A binder for this site on a bacterial pyridoxal-dependent decarboxylase faced a problem of mixed chemistry: it had to cover aromatic and aliphatic side chains while accommodating the charged arginines among them.

Target sequence: MFSLLAYGREGYRYIVDNSIELAQEFGNYIRKSSYFELLAEVRLNIVCFKVTAACDTAEFLQKLNKIGLVFMTPTTFNHEKGIRAAFVNWRTTIEDIKLVCSLIENMINIK

Starting minibinder, 63 residues: GPRVWTEKEEEYALEIWIILLYYLEQGESIEEAINKAYDIVDLDEFPSEEEAMEFIEEVLEEI

Modelled complex:
């Protein structure tokens, strides 16, 4: 599955670079949102953030993880409860992340 | 790797794999890349720091 021989150096570089770019795009969305707050600067393929609006976090995570574009788990950062999003799917595109951000906005902006 | 990972472990392995590859491509030593991945990993997902480090080493063996 993870074998270097399966992907070659150029394939690995693409996977790494794409994952970092996706994390930056998602982090930008979180940074601009009034419903979320970054818990740390975006690091590589990882975004740590918290929800500042009222939200069923388990249901939120279940729905987003079901899409399969981002791996999100509950986390604790500096004693604050939050969410860790990891960008691990090499087939995910920037347009997919824009769609995820739109879906998140619709989910959290419930009357 | 030497054992079958659960689906959740597979997702963490992918996360860590990308981190390790990034630092190795930057020219860092194997030890430095492992330490960098350890600093990024969510320690709450592991019973101990030792088990987190062991998991990172398992992932490295798949590279």
């Amino acid at each position: 599955m993870f074998s270097l021989l399966a992907y070659g150096r150029e394939g690995y570089r693409y996977i790494v670079d794409n994952s970092i770019e996706l994390a930056q795009e998602f982090g930008n969305y979180i940074r601009k949102s009034s419903y979320f707050e970054l818990l740390a600067e975006v690091r590589l393929n990882i975004v740590c953030f918290k929800v500042t609006a009222a939200c069923d976090t388990a249901e939120f995570l279940q729905k987003l993880n079901k899409i399969g574009l981002v791996f999100m788990t509950p986390t604790t950062f500096n004693h604050e409860k939050g969410i860790r999003a990891a960008f691990v799917n090499w087939r995910t595109t920037i347009e997919d992340i824009k769609l995820v951000c739109s879906l998140i906005e619709n989910m959290i902006n419930i009357k | 790797g030497p054992r079958v990972w659960t689906e959740k472990e597979e997702e963490y392995a992918l996360e860590i794999w990308i981190i390790l590859l990034y630092y190795l491509e930057q020219g860092e030593s194997i030890e430095e890349a492992i330490n960098k991945a350890y600093d990024i990993v969510d320690l709450d997902e592991f019973p101990s720091e030792e088990e987190a480090m062991e998991f990172i080493e398992e992932v490295l063996e798949e590279i």

All structures and binding effects here were computed from modelled complexes, not measured. Each mutant was made from the current lead, the best binder up to that point.

The first mutant changed isoleucine 18 to serine and leucine 21 to valine, and the prediction read as a large loss in affinity. From the binder's first helix, Ile18 had touched target Ile15, Val16, Ser19, Asn45 and Val88, and Leu21 had met target Tyr12 and Val16. No reliable pose remained, perhaps because the smaller side chains left this mostly nonpolar patch uncovered.

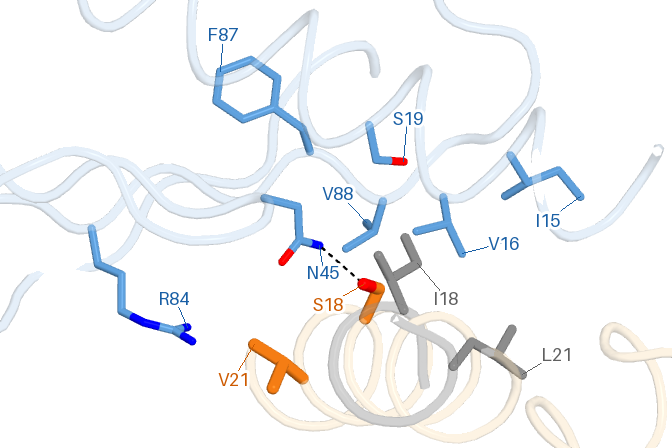
Isoleucine 18 to serine and leucine 21 to valine, with old side chains gray, new ones orange, and target residues including Ile15, Val16 and Val88 blue. These views use one predicted model apiece and draw its polar contacts as dashes; the text goes by what most predictions agree on, which may be fewer bonds.

For lysine 8 to phenylalanine, the computed binding call was a loss. Binder Lys8 had only grazed target Phe71, and the mutant could not be placed with confidence, so the contacts offered no explanation. The starting design was kept.

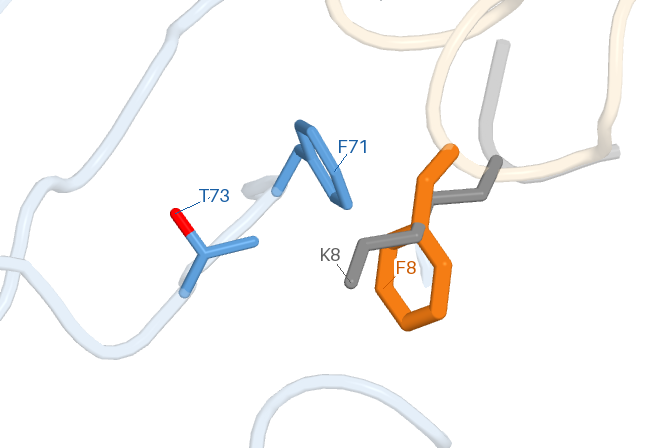
Lysine 8 to phenylalanine, beside target Phe71 and Thr73.

With glutamate 11 to aspartate and isoleucine 40 to leucine, the modelled interaction benefited. Binder residue 11 stayed against target Phe71. In the second helix, Leu40 kept the backbone hydrogen bond to target Arg84 and added packing against target Arg43 and Leu44, while binder Lys8 settled onto target Phe71. Leucine's shape may have fitted better, though neither substitution was tested alone. This became the current lead.

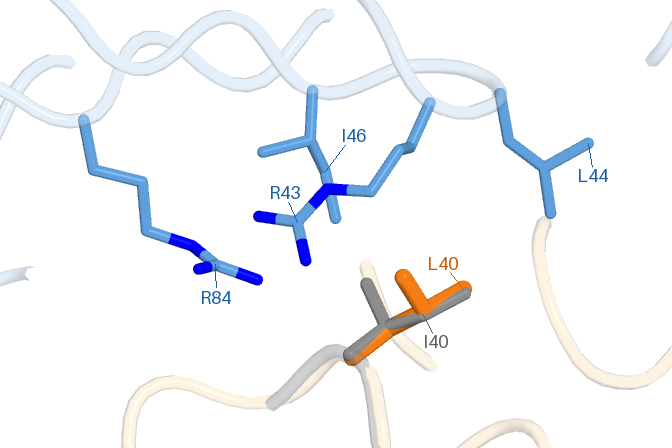
Isoleucine 40 to leucine, with target Arg43, Leu44 and Arg84.

Changing tryptophan 5 to phenylalanine and isoleucine 63 to lysine was predicted to leave the binder holding far less tightly. Binder Trp5 had rested on target Phe2, while Ile63 at the binder's end only brushed target Leu4. The smaller ring may have covered Phe2 poorly, but no dependable pose emerged to show it.

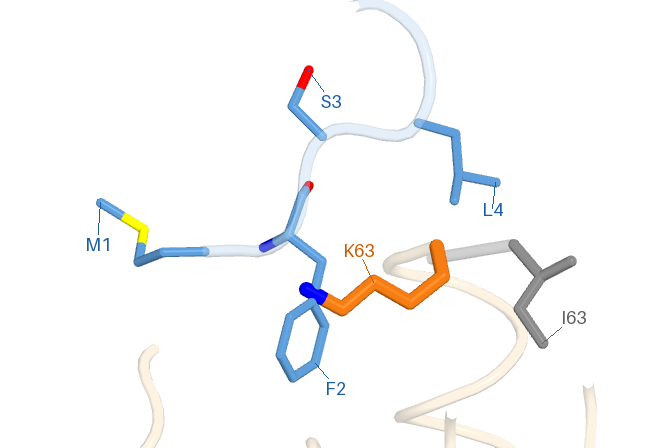
Isoleucine 63 to lysine, laid onto the earlier pose near target Phe2 and Leu4.

Leucine 14 to valine with glutamate 15 to asparagine read as a large drop in predicted affinity. In the first helix, Leu14 had contacted target Phe2 and Val88, and Glu15 had lain against target Ala86 and formed a salt bridge with target Arg84. The mutant's placement was uncertain, but short, neutral asparagine could not have supplied that charge pair.

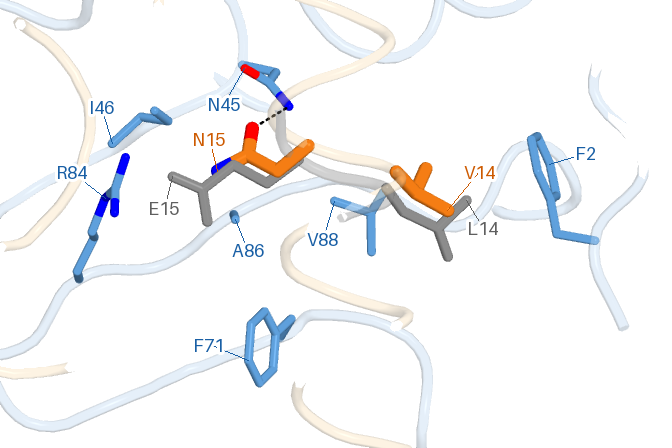
Leucine 14 to valine and glutamate 15 to asparagine, with target Phe2, Arg84 and Val88.

The computed call on tyrosine 12 to serine with tyrosine 22 to methionine was a large loss of binding. Binder Tyr12 had covered target Phe71, and binder Tyr22 had spanned target Val16, Ile20 and Leu44. Removing both rings plausibly stripped nonpolar surface from the first helix, and no convincing pose was found.

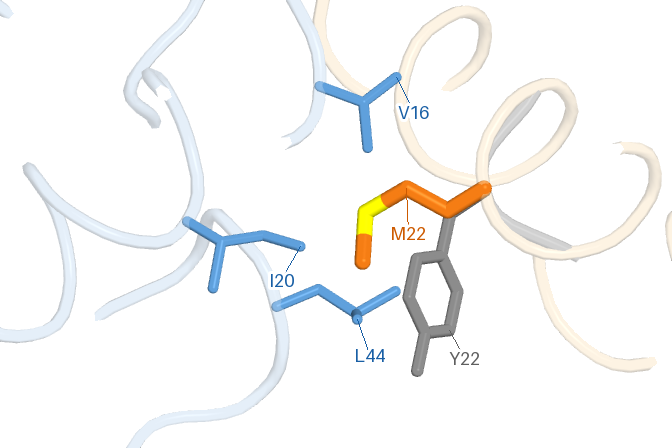
Tyrosine 22 to methionine, laid onto the earlier pose beside target Val16, Ile20 and Leu44.

With leucine 40 to valine, the predicted interaction suffered. Binder Val40 kept the backbone hydrogen bond to target Arg84 but lost the packing against target Arg43 and Leu44. Valine, like the original isoleucine, branches close to the backbone, which suggested that leucine's more distant branch was what reached this loop. Leu40 stayed.

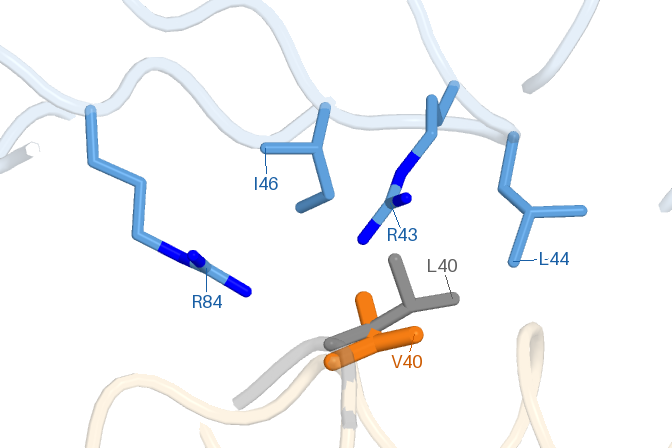
Leucine 40 to valine, with target Arg43, Leu44 and Arg84.

Tyrosine 23 to isoleucine with isoleucine 63 to phenylalanine was expected to leave binding much weaker. Binder Tyr23 had leaned on target Leu44, whereas binder Ile63 scarcely reached target Leu4. Losing the tyrosine ring may have mattered, but the mutant gave no trustworthy pose.

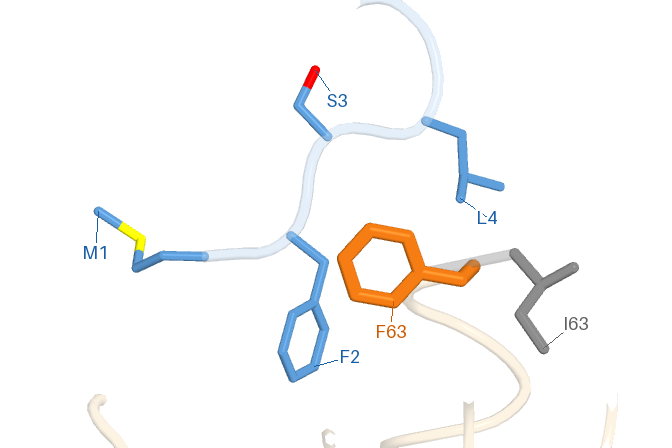
Isoleucine 63 to phenylalanine, laid onto the earlier pose near target Phe2 and Leu4.

The reading for isoleucine 19 to phenylalanine with glutamate 62 to lysine was a large predicted loss in affinity. Binder Ile19 had met target Leu44, and Glu62, in the third helix, had met target Phe2. Crowding by the ring or the charge reversal could have been responsible, and the uncertain pose did not distinguish them.

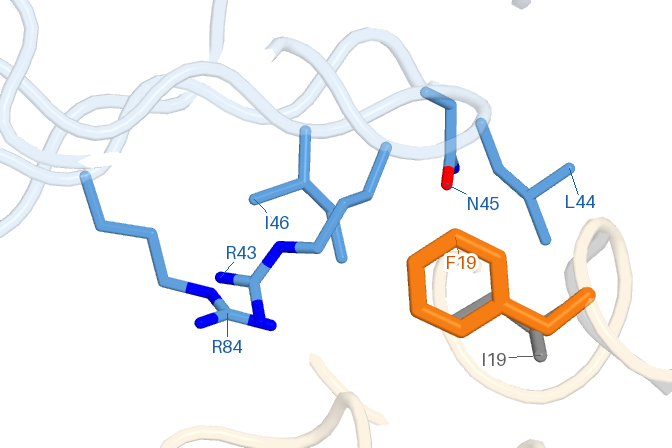
Isoleucine 19 to phenylalanine, laid onto the earlier pose by target Leu44, Ile46 and Arg84.

For tyrosine 12 to aspartate with aspartate 42 to glutamate, the modelled binding call was a large loss. Binder Tyr12 had lain on target Phe71, while the binder's loop residue Asp42 had hydrogen-bonded to target Thr75 and touched target Arg84. No clear pose survived. A charge probably suited Phe71 poorly, and the longer acid may have overshot Thr75.

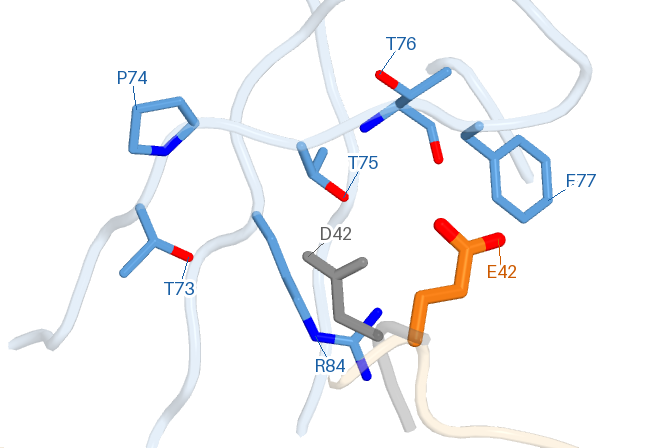
Aspartate 42 to glutamate, with target Thr75, Thr76 and Arg84.

With glutamate 25 to leucine, the computed interaction improved. Binder Glu25, late in the first helix, had formed a salt bridge with target Arg13, and Leu25 instead nestled against target Arg9, Tyr12 and Arg13. Arginine has a hydrocarbon stem, and covering those stems and the tyrosine ring was apparently worth more than the charge pair. This became the current lead.

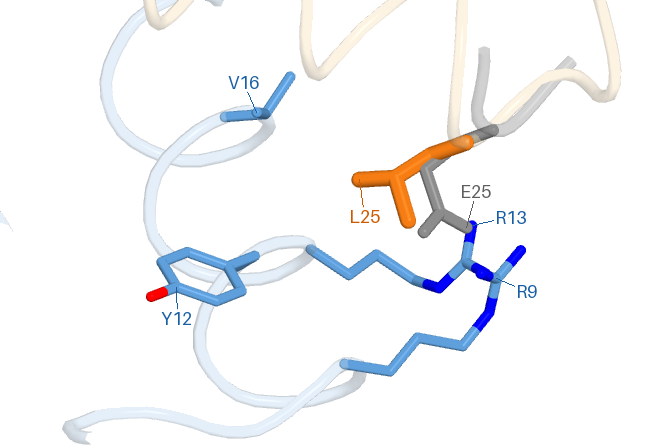
Glutamate 25 to leucine, among target Arg9, Tyr12 and Arg13.

Glutamate 45 to histidine with glutamate 54 to alanine left predicted binding about as tight. The binder's loop residue 45 gave up a glancing contact with target Pro74, and residue 54 in its third helix had no lasting contact in either form. Binder Glu62 also slipped off target Phe2, seemingly at little cost. Neither substitution was kept.

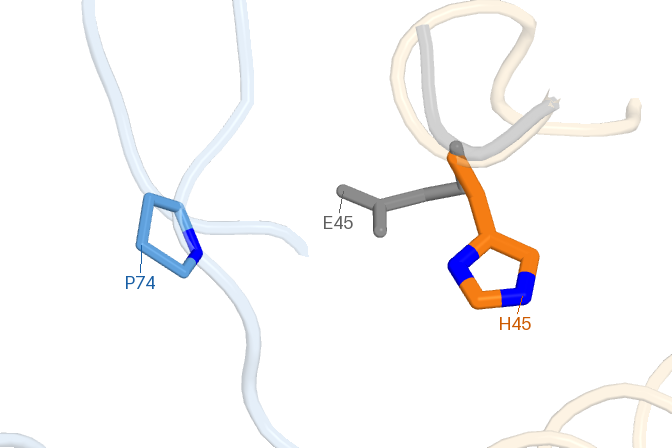
Glutamate 45 to histidine, near target Pro74.

Leucine 14 to alanine with methionine 53 to arginine read as no real difference in computed affinity. Binder Ala14 still touched target Val88, but both it and binder Glu62 lost target Phe2. Binder residue 53 made no steady contact before or after. This tolerance of alanine suggested that the earlier valine and asparagine mutant had suffered mainly at position 15. The current lead stood.

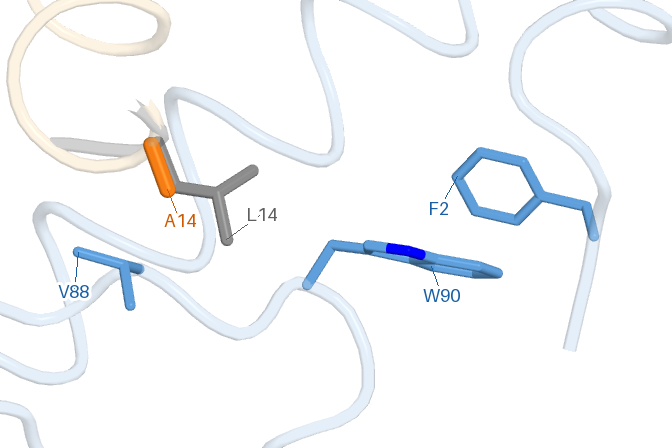
Leucine 14 to alanine, with target Phe2, Val88 and Trp90.

The predicted binding call for lysine 8 to phenylalanine with tyrosine 12 to leucine was a gain. Binder Phe8 lay against target Phe71 and Thr73, which lysine had only skimmed, and binder Leu12 kept the contact with Phe71. Phe8 alone had scored as a loss, so the smaller leucine may have made room for it, although the current lead had also changed at positions 11, 25 and 40 since then. Both substitutions were carried forward.

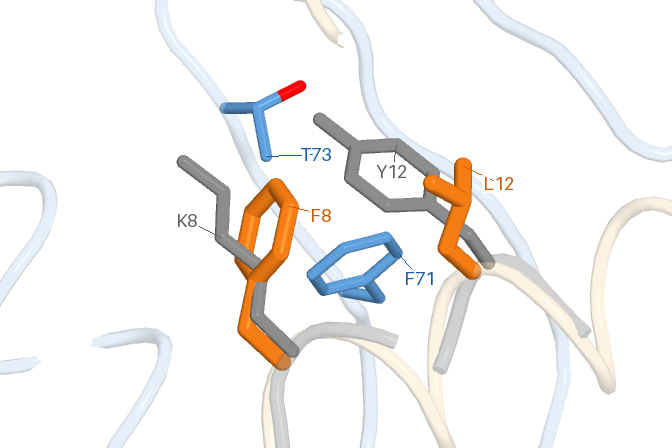
Lysine 8 to phenylalanine and tyrosine 12 to leucine, beside target Phe71 and Thr73.

With glutamate 15 to histidine and tyrosine 23 to isoleucine, the modelled interaction suffered badly. Binder Glu15 had paired with target Arg84 while lying across target Ile46 and Ala86, and binder Tyr23 had touched target Leu44. The mutant could not be reliably placed, and losing either the charge or the tyrosine ring might have explained that.

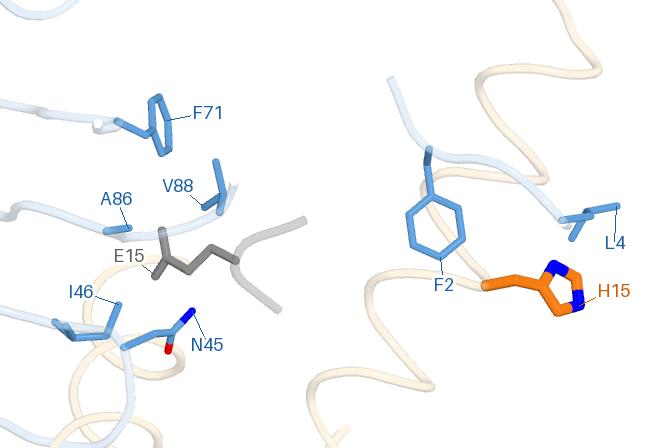
Glutamate 15 to histidine, laid onto the earlier pose near target Ile46, Phe71 and Ala86.

Glutamate 15 to glutamine with aspartate 42 to serine was predicted to leave binding far looser. Binder Gln15 touched target Ala86 and Val88 but offered target Arg84 a hydrogen bond in place of the salt bridge, and binder Ser42 lost target Thr75 and Arg84. Binder Phe8 also left target Phe71, and binder Leu40 lost its backbone bond. A new salt bridge from binder Glu45 to Arg84 apparently could not replace the missing acids.

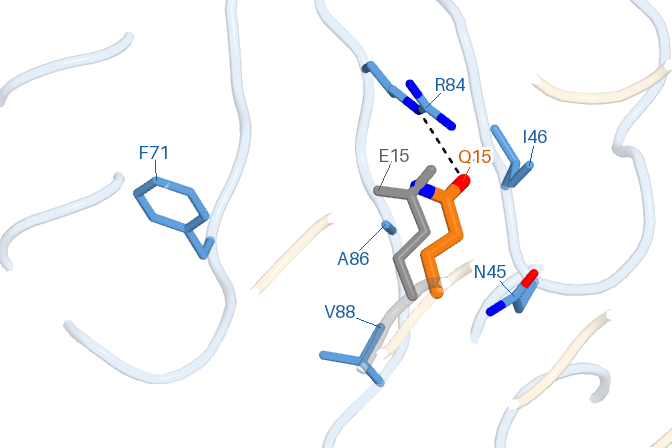
Glutamate 15 to glutamine, with target Arg84, Ala86 and Val88.

Leucine 25 to serine with glutamate 62 to proline read as a steep fall in expected affinity. Binder Leu25 had covered target Arg9, Tyr12 and Arg13, with a backbone hydrogen bond to Arg9, and binder Glu62 had touched target Phe2. No credible pose remained. Serine probably gave up that packing, and proline may have disturbed the end of the third helix.

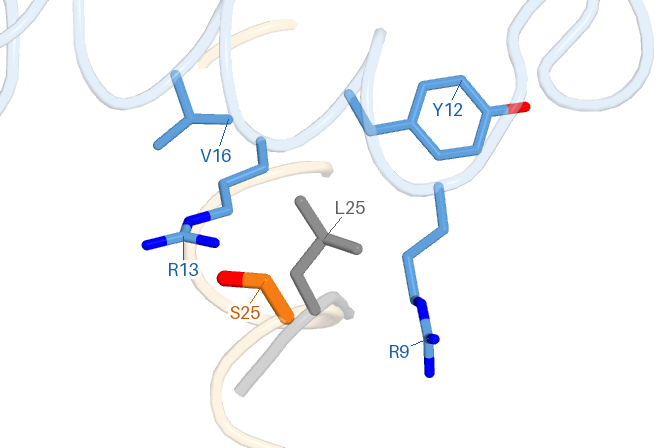
Leucine 25 to serine, among target Arg9, Tyr12 and Arg13.

For glutamate 15 to leucine with leucine 40 to arginine, the computed binding call was a large loss. Binder Leu15 still met target Ile46 and Ala86 but lacked the salt bridge. Binder Arg40 kept only the backbone bond to target Arg84, whose charge may have repelled it. Binder Ile18 also lost target Val16 and Asn45, and binder Ile19 lost target Leu44.

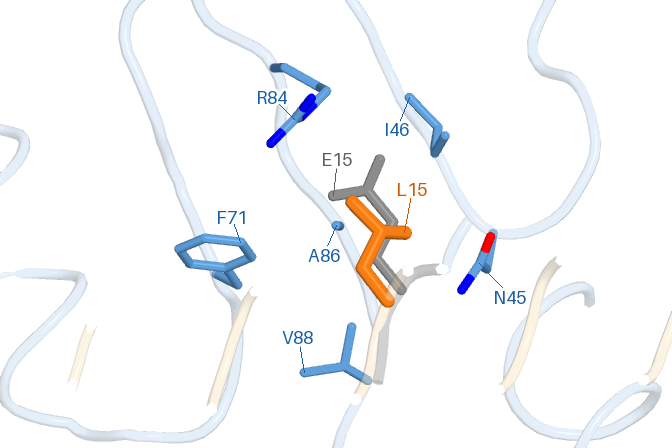
Glutamate 15 to leucine, with target Ile46, Arg84 and Ala86.

The best design carried Phe8, Asp11, Leu12, Leu25 and Leu40. It was predicted to bind far better than the start, through a confidently modelled interface.

Final sequence: GPRVWTEFEEDLALEIWIILLYYLLQGESIEEAINKAYDLVDLDEFPSEEEAMEFIEEVLEEI

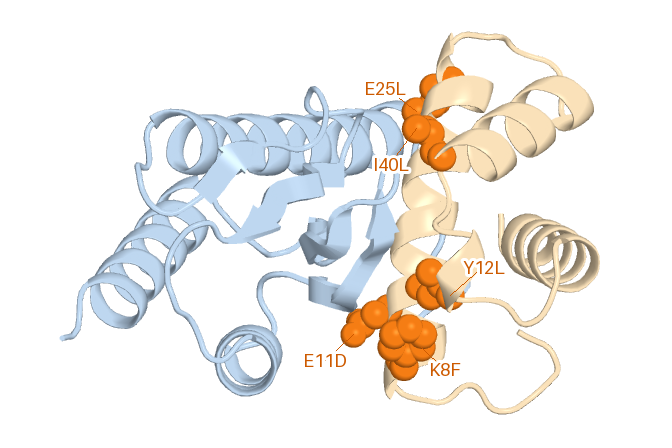
The final complex, with the target pale blue, the binder pale orange, and side chains that differ from the start as orange spheres.

Overall, the predictions favored a broad hydrophobic face on the binder's first helix. Trp17, Ile18, Leu21 and Tyr22 covered the target helix around Val16, and leucine at position 25 extended that cover. Binder Ile19, Tyr23 and Leu40 gathered around target Leu44, binder Phe8 with Leu12 covered target Phe71, and binder Trp5 lay on target Phe2. The predictions also favored acids at binder positions 15 and 42, next to target Arg84. Every mutant that replaced Glu15 fared far worse, although each carried a second substitution.

The changes to avoid, by these predictions, were removing those acids, putting small polar residues on the hydrophobic face, placing valine or arginine at position 40, and adding Phe8 to the otherwise unchanged starting binder. Binder positions 14, 45, 53 and 54 tolerated alanine, histidine, arginine and alanine respectively. Since most substitutions came in pairs, the firmest single-position preferences were leucine over glutamate at 25 and leucine over valine at 40.